The binder covers a long helical surface on its target, a haloacid dehalogenase from Ktedonobacteria. Charged side chains cluster at one end of this surface. Beyond them, a shallow stretch of glycine and alanine leads into a largely hydrophobic strip of isoleucine, leucine and methionine. The binder is a 65-residue minibinder that lays its first helix along the site, with further contacts from its second helix.

Target sequence: MPEHIDTIGREAIDYFALKHAARERALPKSRTAIRHCANSIRATHRHETEKAEALLSQAASLLAEMEKDLQDHRDIYFAGFVQDAQKEYAEARTFAALTQHYPLPTPKELSIGHAAYLNGIAEAIGELRRYVLDQLRRSNVESSEVFLNYMDDIYSVLISVDFPDAITSGLRRTTDSARGILEKTRGDLTAAAIQLQLQKSMRELQEGLQQHLSADK

Starting binder sequence: SDEEYLRIMQRLEDLIYEMIALVARMMEALGAGDGARFMANFRKFMTASAQDQQAQRDLVEAWNQ

Co-folded model of the target and the binder:
Amino acid sequence: MPEHIDTIGREAIDYFALKHAARERALPKSRTAIRHCANSIRATHRHETEKAEALLSQAASLLAEMEKDLQDHRDIYFAGFVQDAQKEYAEARTFAALTQHYPLPTPKELSIGHAAYLNGIAEAIGELRRYVLDQLRRSNVESSEVFLNYMDDIYSVLISVDFPDAITSGLRRTTDSARGILEKTRGDLTAAAIQLQLQKSMRELQEGLQQHLSADK
Amino acid sequence: SDEEYLRIMQRLEDLIYEMIALVARMMEALGAGDGARFMANFRKFMTASAQDQQAQRDLVEAWNQ
């Protein structure tokens, strides 16, 4: 009896030691991947396209290493820290692609799950809003309309995926946040477009006034 | 809040449309030689411009909440 209980305990210890070691290898890689994705987003905002791609390639390599580290520990692979890294990667890849007017990469091409992917592209709406606001400061209204259309297309997909947050890792909440961001951005773009129309009208008035004053002479 | 932000955005849009219409009326008055109508619309434009500047400040405040 005592020898049987000791064997049970030893097998449990060996099981958890292997799982713990795999988790400890993957966890720092997830943090580094998230940092590379965040830095890639920053580089994309600065139009540093080659730097952004290099960072995303490094993040992709780390995600692949984490998948290999956790291949025998599927419960850990589907844990929140892996999902967070995959989400950030989907966000960063989506943002980089859309700012270059490329098609969205698919979840399969990114080697990530649907829930992380959809939550990631939803968060890209926030980065696209920031990108649009920067474009509007430079009076690039026509370019900004293209990005608003990208945000609207993403949102249309998100609302079509209506399943409980337990299965989608909180997609309903993320989609609600994205709706607010989209509505504010549409307002900002509309106001900027009308402001340019006002400036044009004021320049036409100024020219008419100058012609009127010259004719009086 | 999102609701307050969107409400102030609608107010901004309305003010800008009003200013565009007032510029058109000033141009019509100029072409007609109607200085009184020109000045009346100019004063309305300046009032709308001040309201727009206030709404822009309100928008920044609402965005921060």
């Amino acid at each position: 009896m005592p020898e049987h209980i000791d064997t049970i305990g030893r097998e449990a210890i060996d099981y958890f030691a292997l799982k713990h070691a795999a988790r400890e290898r993957a966890l720092p890689k997830s943090r580094t991947a998230i940092r590379h994705c965040a830095n890639s987003i920053r580089a994309t905002h600065r139009h540093e396209t080659e730097k952004a791609e290099a960072l995303l390639s490094q993040a992709a390599s780390l995600l692949a290493e984490m998948e290999k580290d956790l291949q025998d520990h599927r419960d850990i692979y589907f844990a929140g820290f892996v999902q967070d890294a995959q989400k950030e990667y989907a966000e960063a890849r989506t943002f980089a692609a859309l700012t270059q007017h490329y098609p969205l990469p698919t979840p399969k091409e990114l080697s990530i799950g649907h829930a992380a992917y959809l939550n990631g592209i939803a968060e890209a709406i926030g980065e696209l809003r920031r990108y649009v606001l920067d474009q509007l400061r430079r009076s690039n209204v026509e370019s900004s309309e293209v990005f608003l259309n990208y945000m609207d297309d993403i949102y249309s997909v998100l609302i079509s995926v209506d399943f409980p947050d337990a299965i989608t890792s909180g997609l309903r909440r993320t989609t609600d946040s994205a709706r607010g961001i989209l509505e504010k951005t549409r307002g900002d773009l509309t106001a900027a477009a009308i402001q340019l129309q006002l400036q044009k009208s004021m320049r036409e008035l100024q020219e008419g006034l100058q012609q009127h004053l010259s004719a009086d002479k | 809040s999102d609701e307050e932000y969107l409400r102030i955005m609608q107010r901004l849009e309305d003010l800008i449309y009003e200013m565009i219409a007032l510029v058109a009326r000033m141009m019509e008055a100029l072409g007609a030689g109607d200085g009184a109508r020109f000045m009346a619309n100019f004063r309305k434009f300046m009032t709308a411009s001040a309201q727009d500047q206030q709404a822009q400040r309100d928008l920044v405040e609402a965005w921060n909440q």

All structures and outcomes here come from computational prediction, and none has been confirmed by experiment. Each variant makes one edit to the binder and is compared with the baseline, the best design up to that point.

## Variant 1: Ile16Leu

Binder Ile16, midway along the first helix, rests against target Ile194 and Leu198. Exchanging it for leucine is predicted to improve binding, and the edit enters the baseline.

Leu16 keeps the contact with Ile194 and meets Ala191 in place of Leu198. The two side chains are the same size, so shape probably matters: leucine branches farther from the backbone, which may help it fill the space over the small alanine. It also tends to suit a helix better.

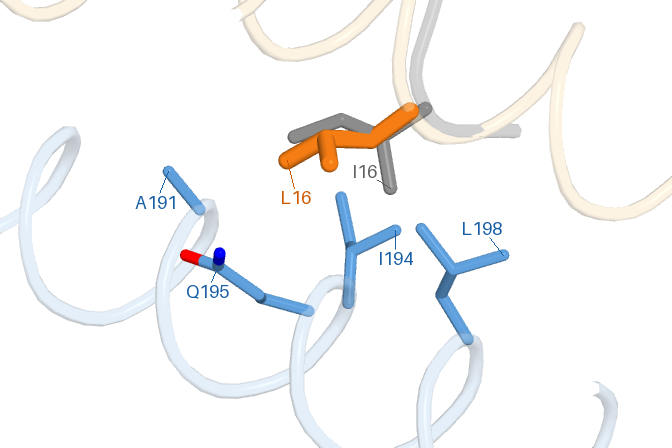
Ile16Leu, with the old side chain in gray, the new one in orange, and target Ala191, Ile194, Gln195 and Leu198 in blue. These views use one predicted model apiece and draw its polar contacts as dashes; the description keeps to bonds found in a majority of the models.

## Variant 2: Phe45Asp

Phe45 reaches from the binder's second helix to target Met202. Aspartate in its place is strongly disfavored by the calculation, so phenylalanine stays.

The variant has no reliably modelled binding position. A likely cause is that a short, charged side chain removes hydrophobic cover from Met202, and it may also loosen the packing between the binder's helices.

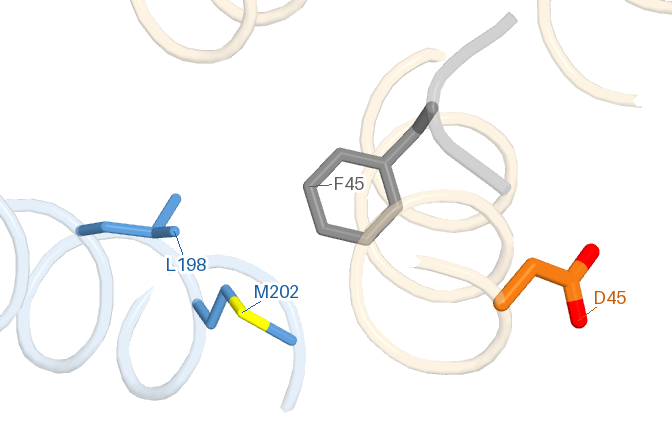
Phe45Asp, overlaid on the baseline's pose, near target Leu198 and Met202.

## Variant 3: Leu30Phe

Near the end of the first helix, Leu30 touches target Gly208, Leu209 and His212. The edit to phenylalanine is predicted to impair binding and is dropped.

The ring still meets Leu209 and His212 but leaves Gly208, and binder Phe38 loses its own contact with Leu209. The larger side chain seems to fit less closely over the glycine and to disturb its neighbor.

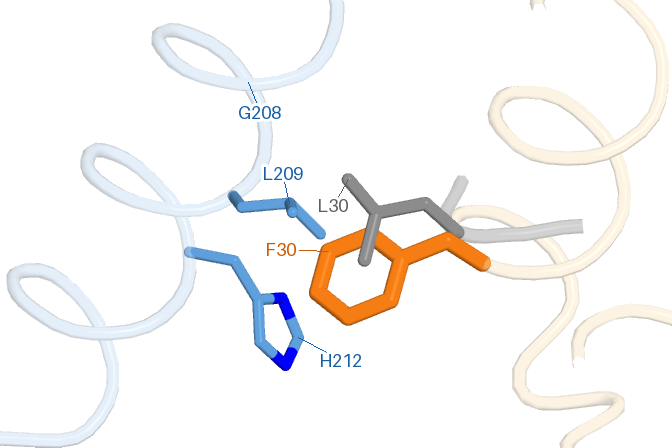
Leu30Phe beside target Gly208, Leu209 and His212.

## Variant 4: Glu13His

Histidine replaces Glu13, a first-helix residue lying against target Thr190 and Ile194. The calculation strongly favors this variant, which becomes the baseline.

His13 retains those contacts, adds Gly187 and Ala191, and forms a hydrogen bond to the backbone of Gly187. Glycine leaves the target's main chain exposed, and a compact ring that can donate a hydrogen bond plausibly suits that spot better than a carboxylate does.

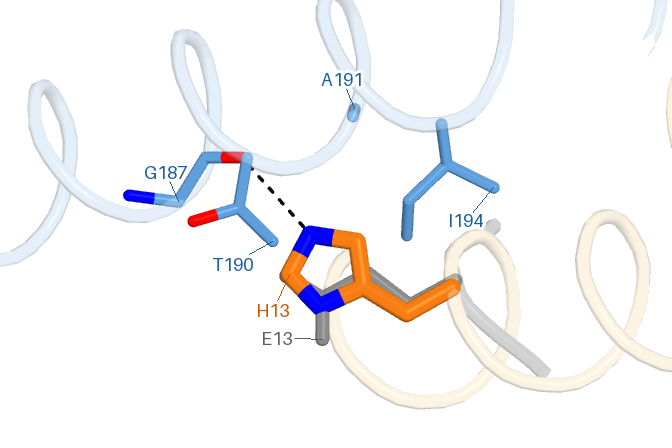
Glu13His facing target Gly187, Thr190, Ala191 and Ile194.

## Variant 5: Tyr5Glu

At the charged end of the site, binder Tyr5 hydrogen-bonds to target Arg129 and Asp188 while leaning on Lys184 and Asp188. Glutamate here is predicted to impair binding severely, and the baseline keeps tyrosine.

Glu5 forms a salt bridge with Lys184, but the tyrosine's hydrogen bonds disappear and binder Leu6 loses touch with Lys184. The new ion pair apparently cannot repay these losses, and a negative charge near Asp188 may add to the cost.

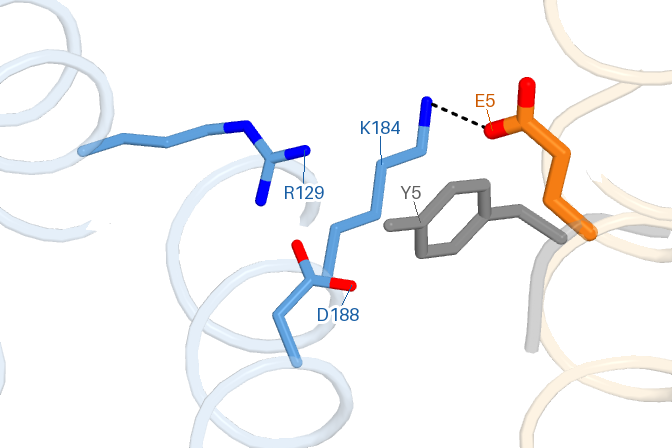
Tyr5Glu among target Arg129, Lys184 and Asp188.

## Variant 6: His13Arg

This edit puts arginine in place of binder His13, which bonds to the backbone of target Gly187 and also touches Thr190, Ala191 and Ile194. It is disfavored by the calculation, so histidine remains.

Arg13 still reaches Thr190, Ala191 and Ile194 but has no interaction with Gly187. Glutamate also lacked one, which suggests that histidine's advantage lies in its fit against the glycine backbone.

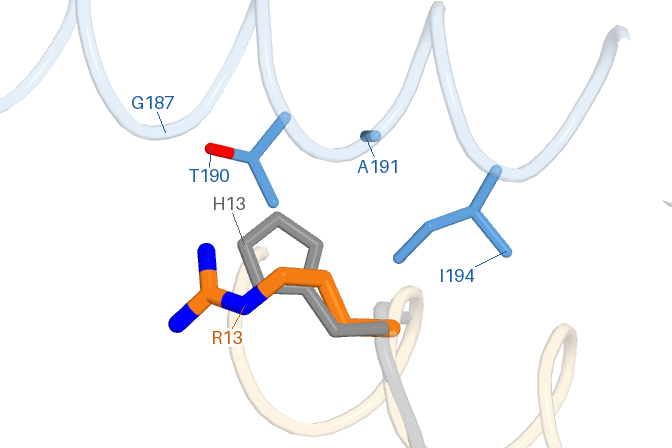
His13Arg with target Gly187, Thr190, Ala191 and Ile194.

## Variant 7: Leu16Val

Binder Leu16, in contact with target Ala191 and Ile194, is shortened to valine. The edit is predicted to impair binding by a wide margin and is not kept.

Val16 touches Ile194, Gln195 and Leu198 but misses Ala191. Like isoleucine, valine branches next to the backbone, and both rank below leucine. Reach toward Ala191, helix preference or both could explain the pattern.

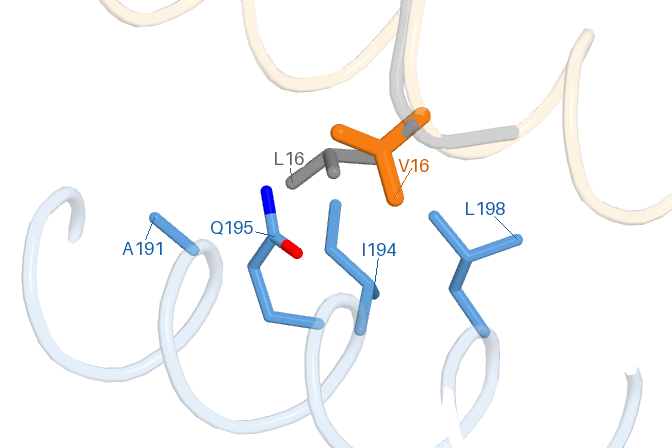
Leu16Val opposite target Ala191, Ile194, Gln195 and Leu198.

## Variant 8: Leu30Gln

Glutamine takes the place of binder Leu30 and its contacts with target Gly208, Leu209 and His212. The calculation heavily disfavors the edit, and leucine is retained.

The prediction cannot place this variant on the target with confidence. Glutamine is close to leucine in size, so its polar amide is the likely problem. Together with the phenylalanine result, this points to a need for a moderately sized hydrophobic side chain.

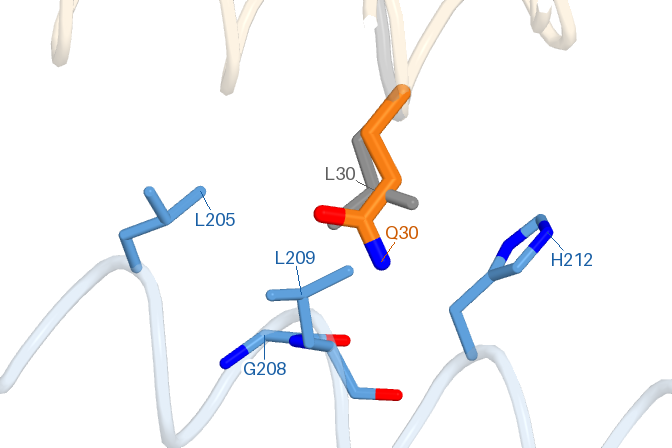
Leu30Gln, superimposed on the baseline's pose, with target Leu205, Gly208, Leu209 and His212.

## Variant 9: Ala62Val

Ala62 sits near the end of the binder's second helix and makes no consistent contact with the target. Changing it to valine leaves predicted binding about the same, and the baseline keeps alanine.

Valine finds no lasting contact either, which fits a position outside the interface.

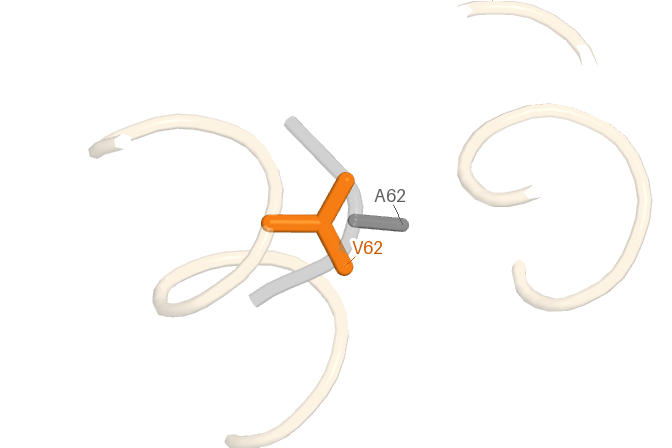
Ala62Val, with no target residue close enough to be drawn.

## Variant 10: Met19Phe

On the first helix, Met19 lies against target Leu198. Phenylalanine at this position is predicted to impair binding greatly, so methionine stays.

No dependable pose emerges to show what happens to the contacts. Both residues are hydrophobic, and one possibility is that a rigid ring cannot fit where the flexible methionine does.

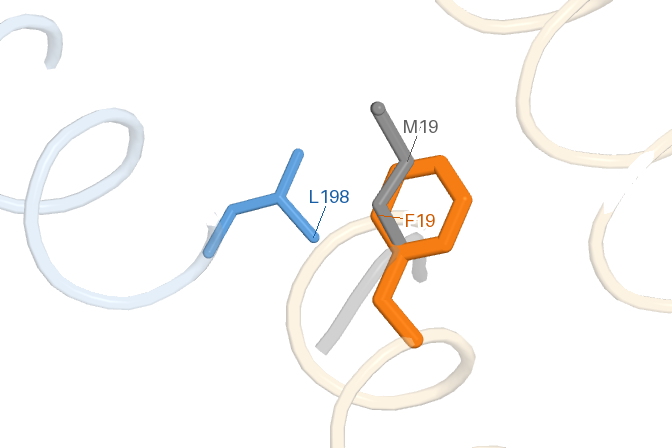
Met19Phe next to target Leu198.

## Variant 11: Val23Trp

Binder Val23 nestles among target Ser201, Met202 and Leu205. The edit to tryptophan is strongly disfavored by the calculation and is set aside.

The modelled complex becomes uncertain. Valine points directly at the target helix, and a bulky indole there would probably hold the two surfaces apart.

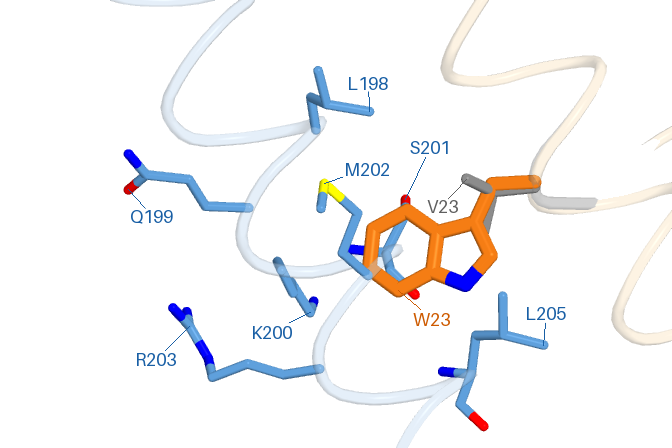
Val23Trp, placed in the baseline's pose, with nearby target residues including Ser201, Met202 and Leu205.

## Variant 12: Met27Arg

Arginine replaces Met27, which extends from the first helix to target Glu204 and Leu205. Predicted binding is essentially unchanged, and the baseline stands.

Arg27 preserves these contacts and adds a salt bridge with Glu204. An ion pair at the edge of an interface competes with water, which may be why it brings no clear gain.

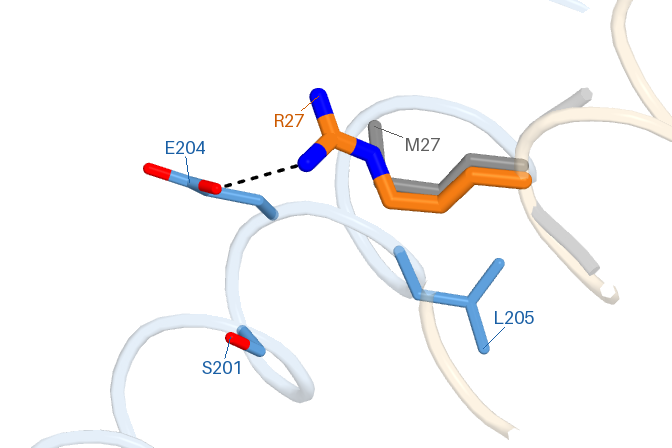
Met27Arg alongside target Ser201, Glu204 and Leu205.

## Variant 13: Met26Phe

The neighboring binder residue, Met26, touches target Leu205. With phenylalanine there, the calculation sharply disfavors the design, and the edit is discarded.

The binder's placement is too uncertain for its contacts to be read. As at position 19, the space may accept a pliable chain more readily than an aromatic ring.

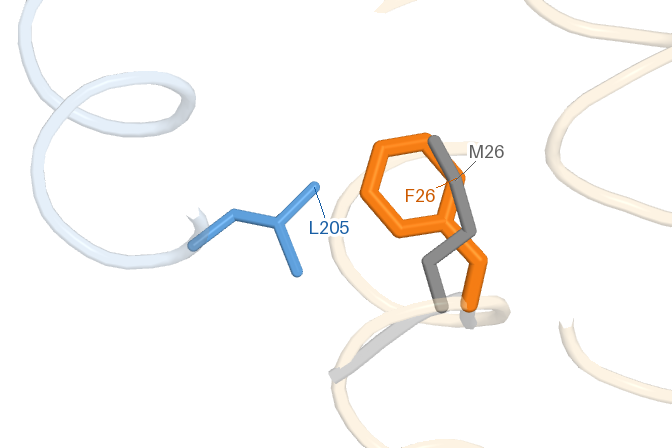
Met26Phe, overlaid on the baseline's pose, beside target Leu205.

## Variant 14: Met27Leu

Binder Met27, resting on target Glu204 and Leu205, now becomes leucine. The calculation is indifferent to the edit, so methionine carries forward.

Leu27 touches the same residues. Methionine, arginine and leucine all offer a stretch of aliphatic carbon, and that may be all this position needs.

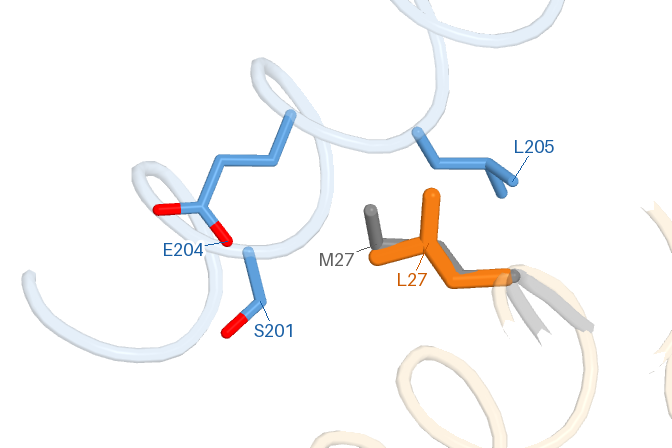
Met27Leu near target Ser201, Glu204 and Leu205.

## Variant 15: Met9Phe

Met9, early in the first helix, lies over target Gly187 and Asp188. Substituting phenylalanine is predicted to impair binding substantially, and the baseline is unchanged.

Phe9 keeps those contacts and extends to Lys184. However, binder Asp2 no longer rests against Lys184, and binder Tyr5 loses its hydrogen bond and close contact with Asp188. The ring appears to gain its own contact by crowding the surrounding polar network.

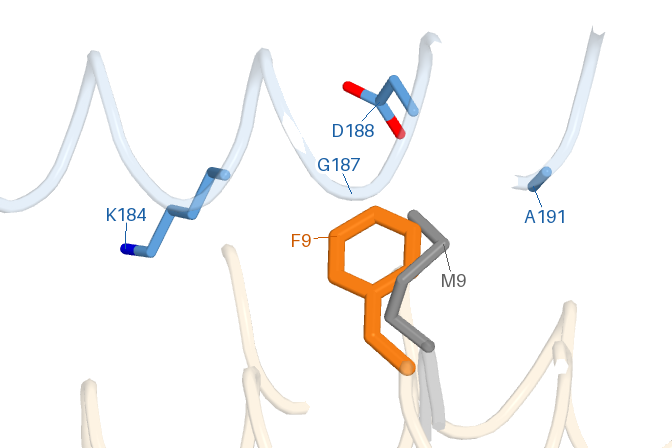
Met9Phe against target Lys184, Gly187, Asp188 and Ala191.

## Variant 16: Tyr5Phe

This edit removes only the hydroxyl of binder Tyr5, the residue that hydrogen-bonds to target Arg129 and Asp188 and leans on Lys184. It is disfavored by the calculation, and tyrosine stays.

Phe5 touches Lys184 alone, so the hydroxyl's bonds probably matter. The predicted loss is smaller than with glutamate, suggesting that the ring also contributes.

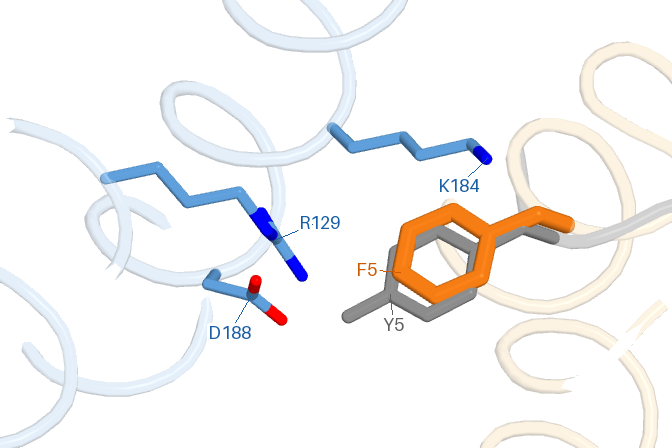
Tyr5Phe with target Arg129, Lys184 and Asp188.

## Variant 17: Trp63Glu

Near the end of the second helix, Trp63 rests against target Arg129. Glutamate in its place is predicted to improve binding, and the edit joins the baseline.

Glu63 forms salt bridges with target Arg129 and Lys184. A negative charge seems to complement this basic patch better than the indole does. Unlike glutamate at position 5, it supplies that charge while the hydrogen bonds of Tyr5 remain intact.

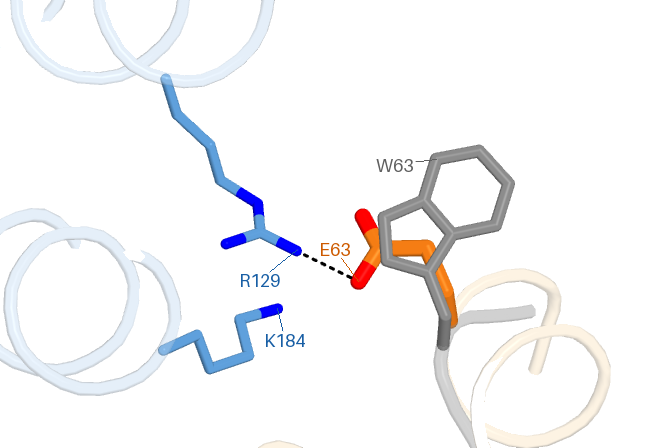
Trp63Glu facing target Arg129 and Lys184.

## Variant 18: Phe38Tyr

Phe38 on the second helix contacts target Leu205 and Leu209. The edit to tyrosine makes no appreciable difference to predicted binding and is not adopted.

Tyr38 only grazes these leucines. The contacts do not explain why the looser fit carries no clear cost.

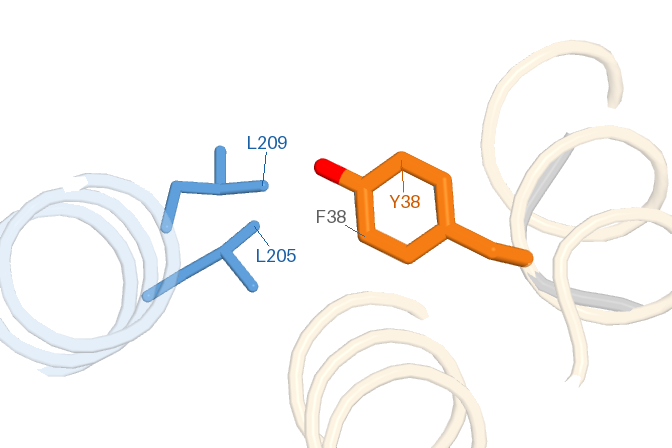
Phe38Tyr beside target Leu205 and Leu209.

## The best design and what the target favors

The best design overall is variant 17, which carries Ile16Leu, Glu13His and Trp63Glu. The calculation strongly favors it over the starting design, and its interface is predicted with confidence.

Final binder sequence: SDEEYLRIMQRLHDLLYEMIALVARMMEALGAGDGARFMANFRKFMTASAQDQQAQRDLVEAENQ

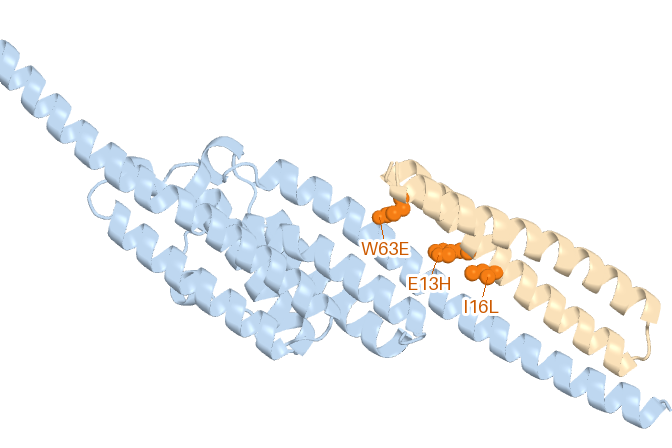
The whole final complex, with the target in pale blue, the binder in pale orange, and the side chains of Leu16, His13 and Glu63 as orange spheres.

At the charged end of the site, the predictions favor tyrosine at binder position 5, bonded to target Arg129 and Asp188, and glutamate at 63, paired with Arg129 and Lys184. Over the shallow stretch around target Gly187 and Ala191, they favor close-fitting shapes: a flexible methionine at 9, a histidine that bonds to the backbone at 13, and leucine in preference to isoleucine or valine at 16.

Along the hydrophobic strip from target Leu198 to Leu209, the favored binder presents Met19, a small Val23, Met26 and Leu30, supported by Phe45 from the second helix. Positions 27, 38 and 62 tolerate the edits tried. Binder Asp2, Leu6, Tyr17 and Ile20 also contact the target, but their preferences are untested.

The predictions argue against aromatic bulk at binder positions 9, 19, 23, 26 and 30, against polar or charged replacements such as glutamine at 30 and aspartate at 45, and against giving up the hydrogen bonds of Tyr5 or His13.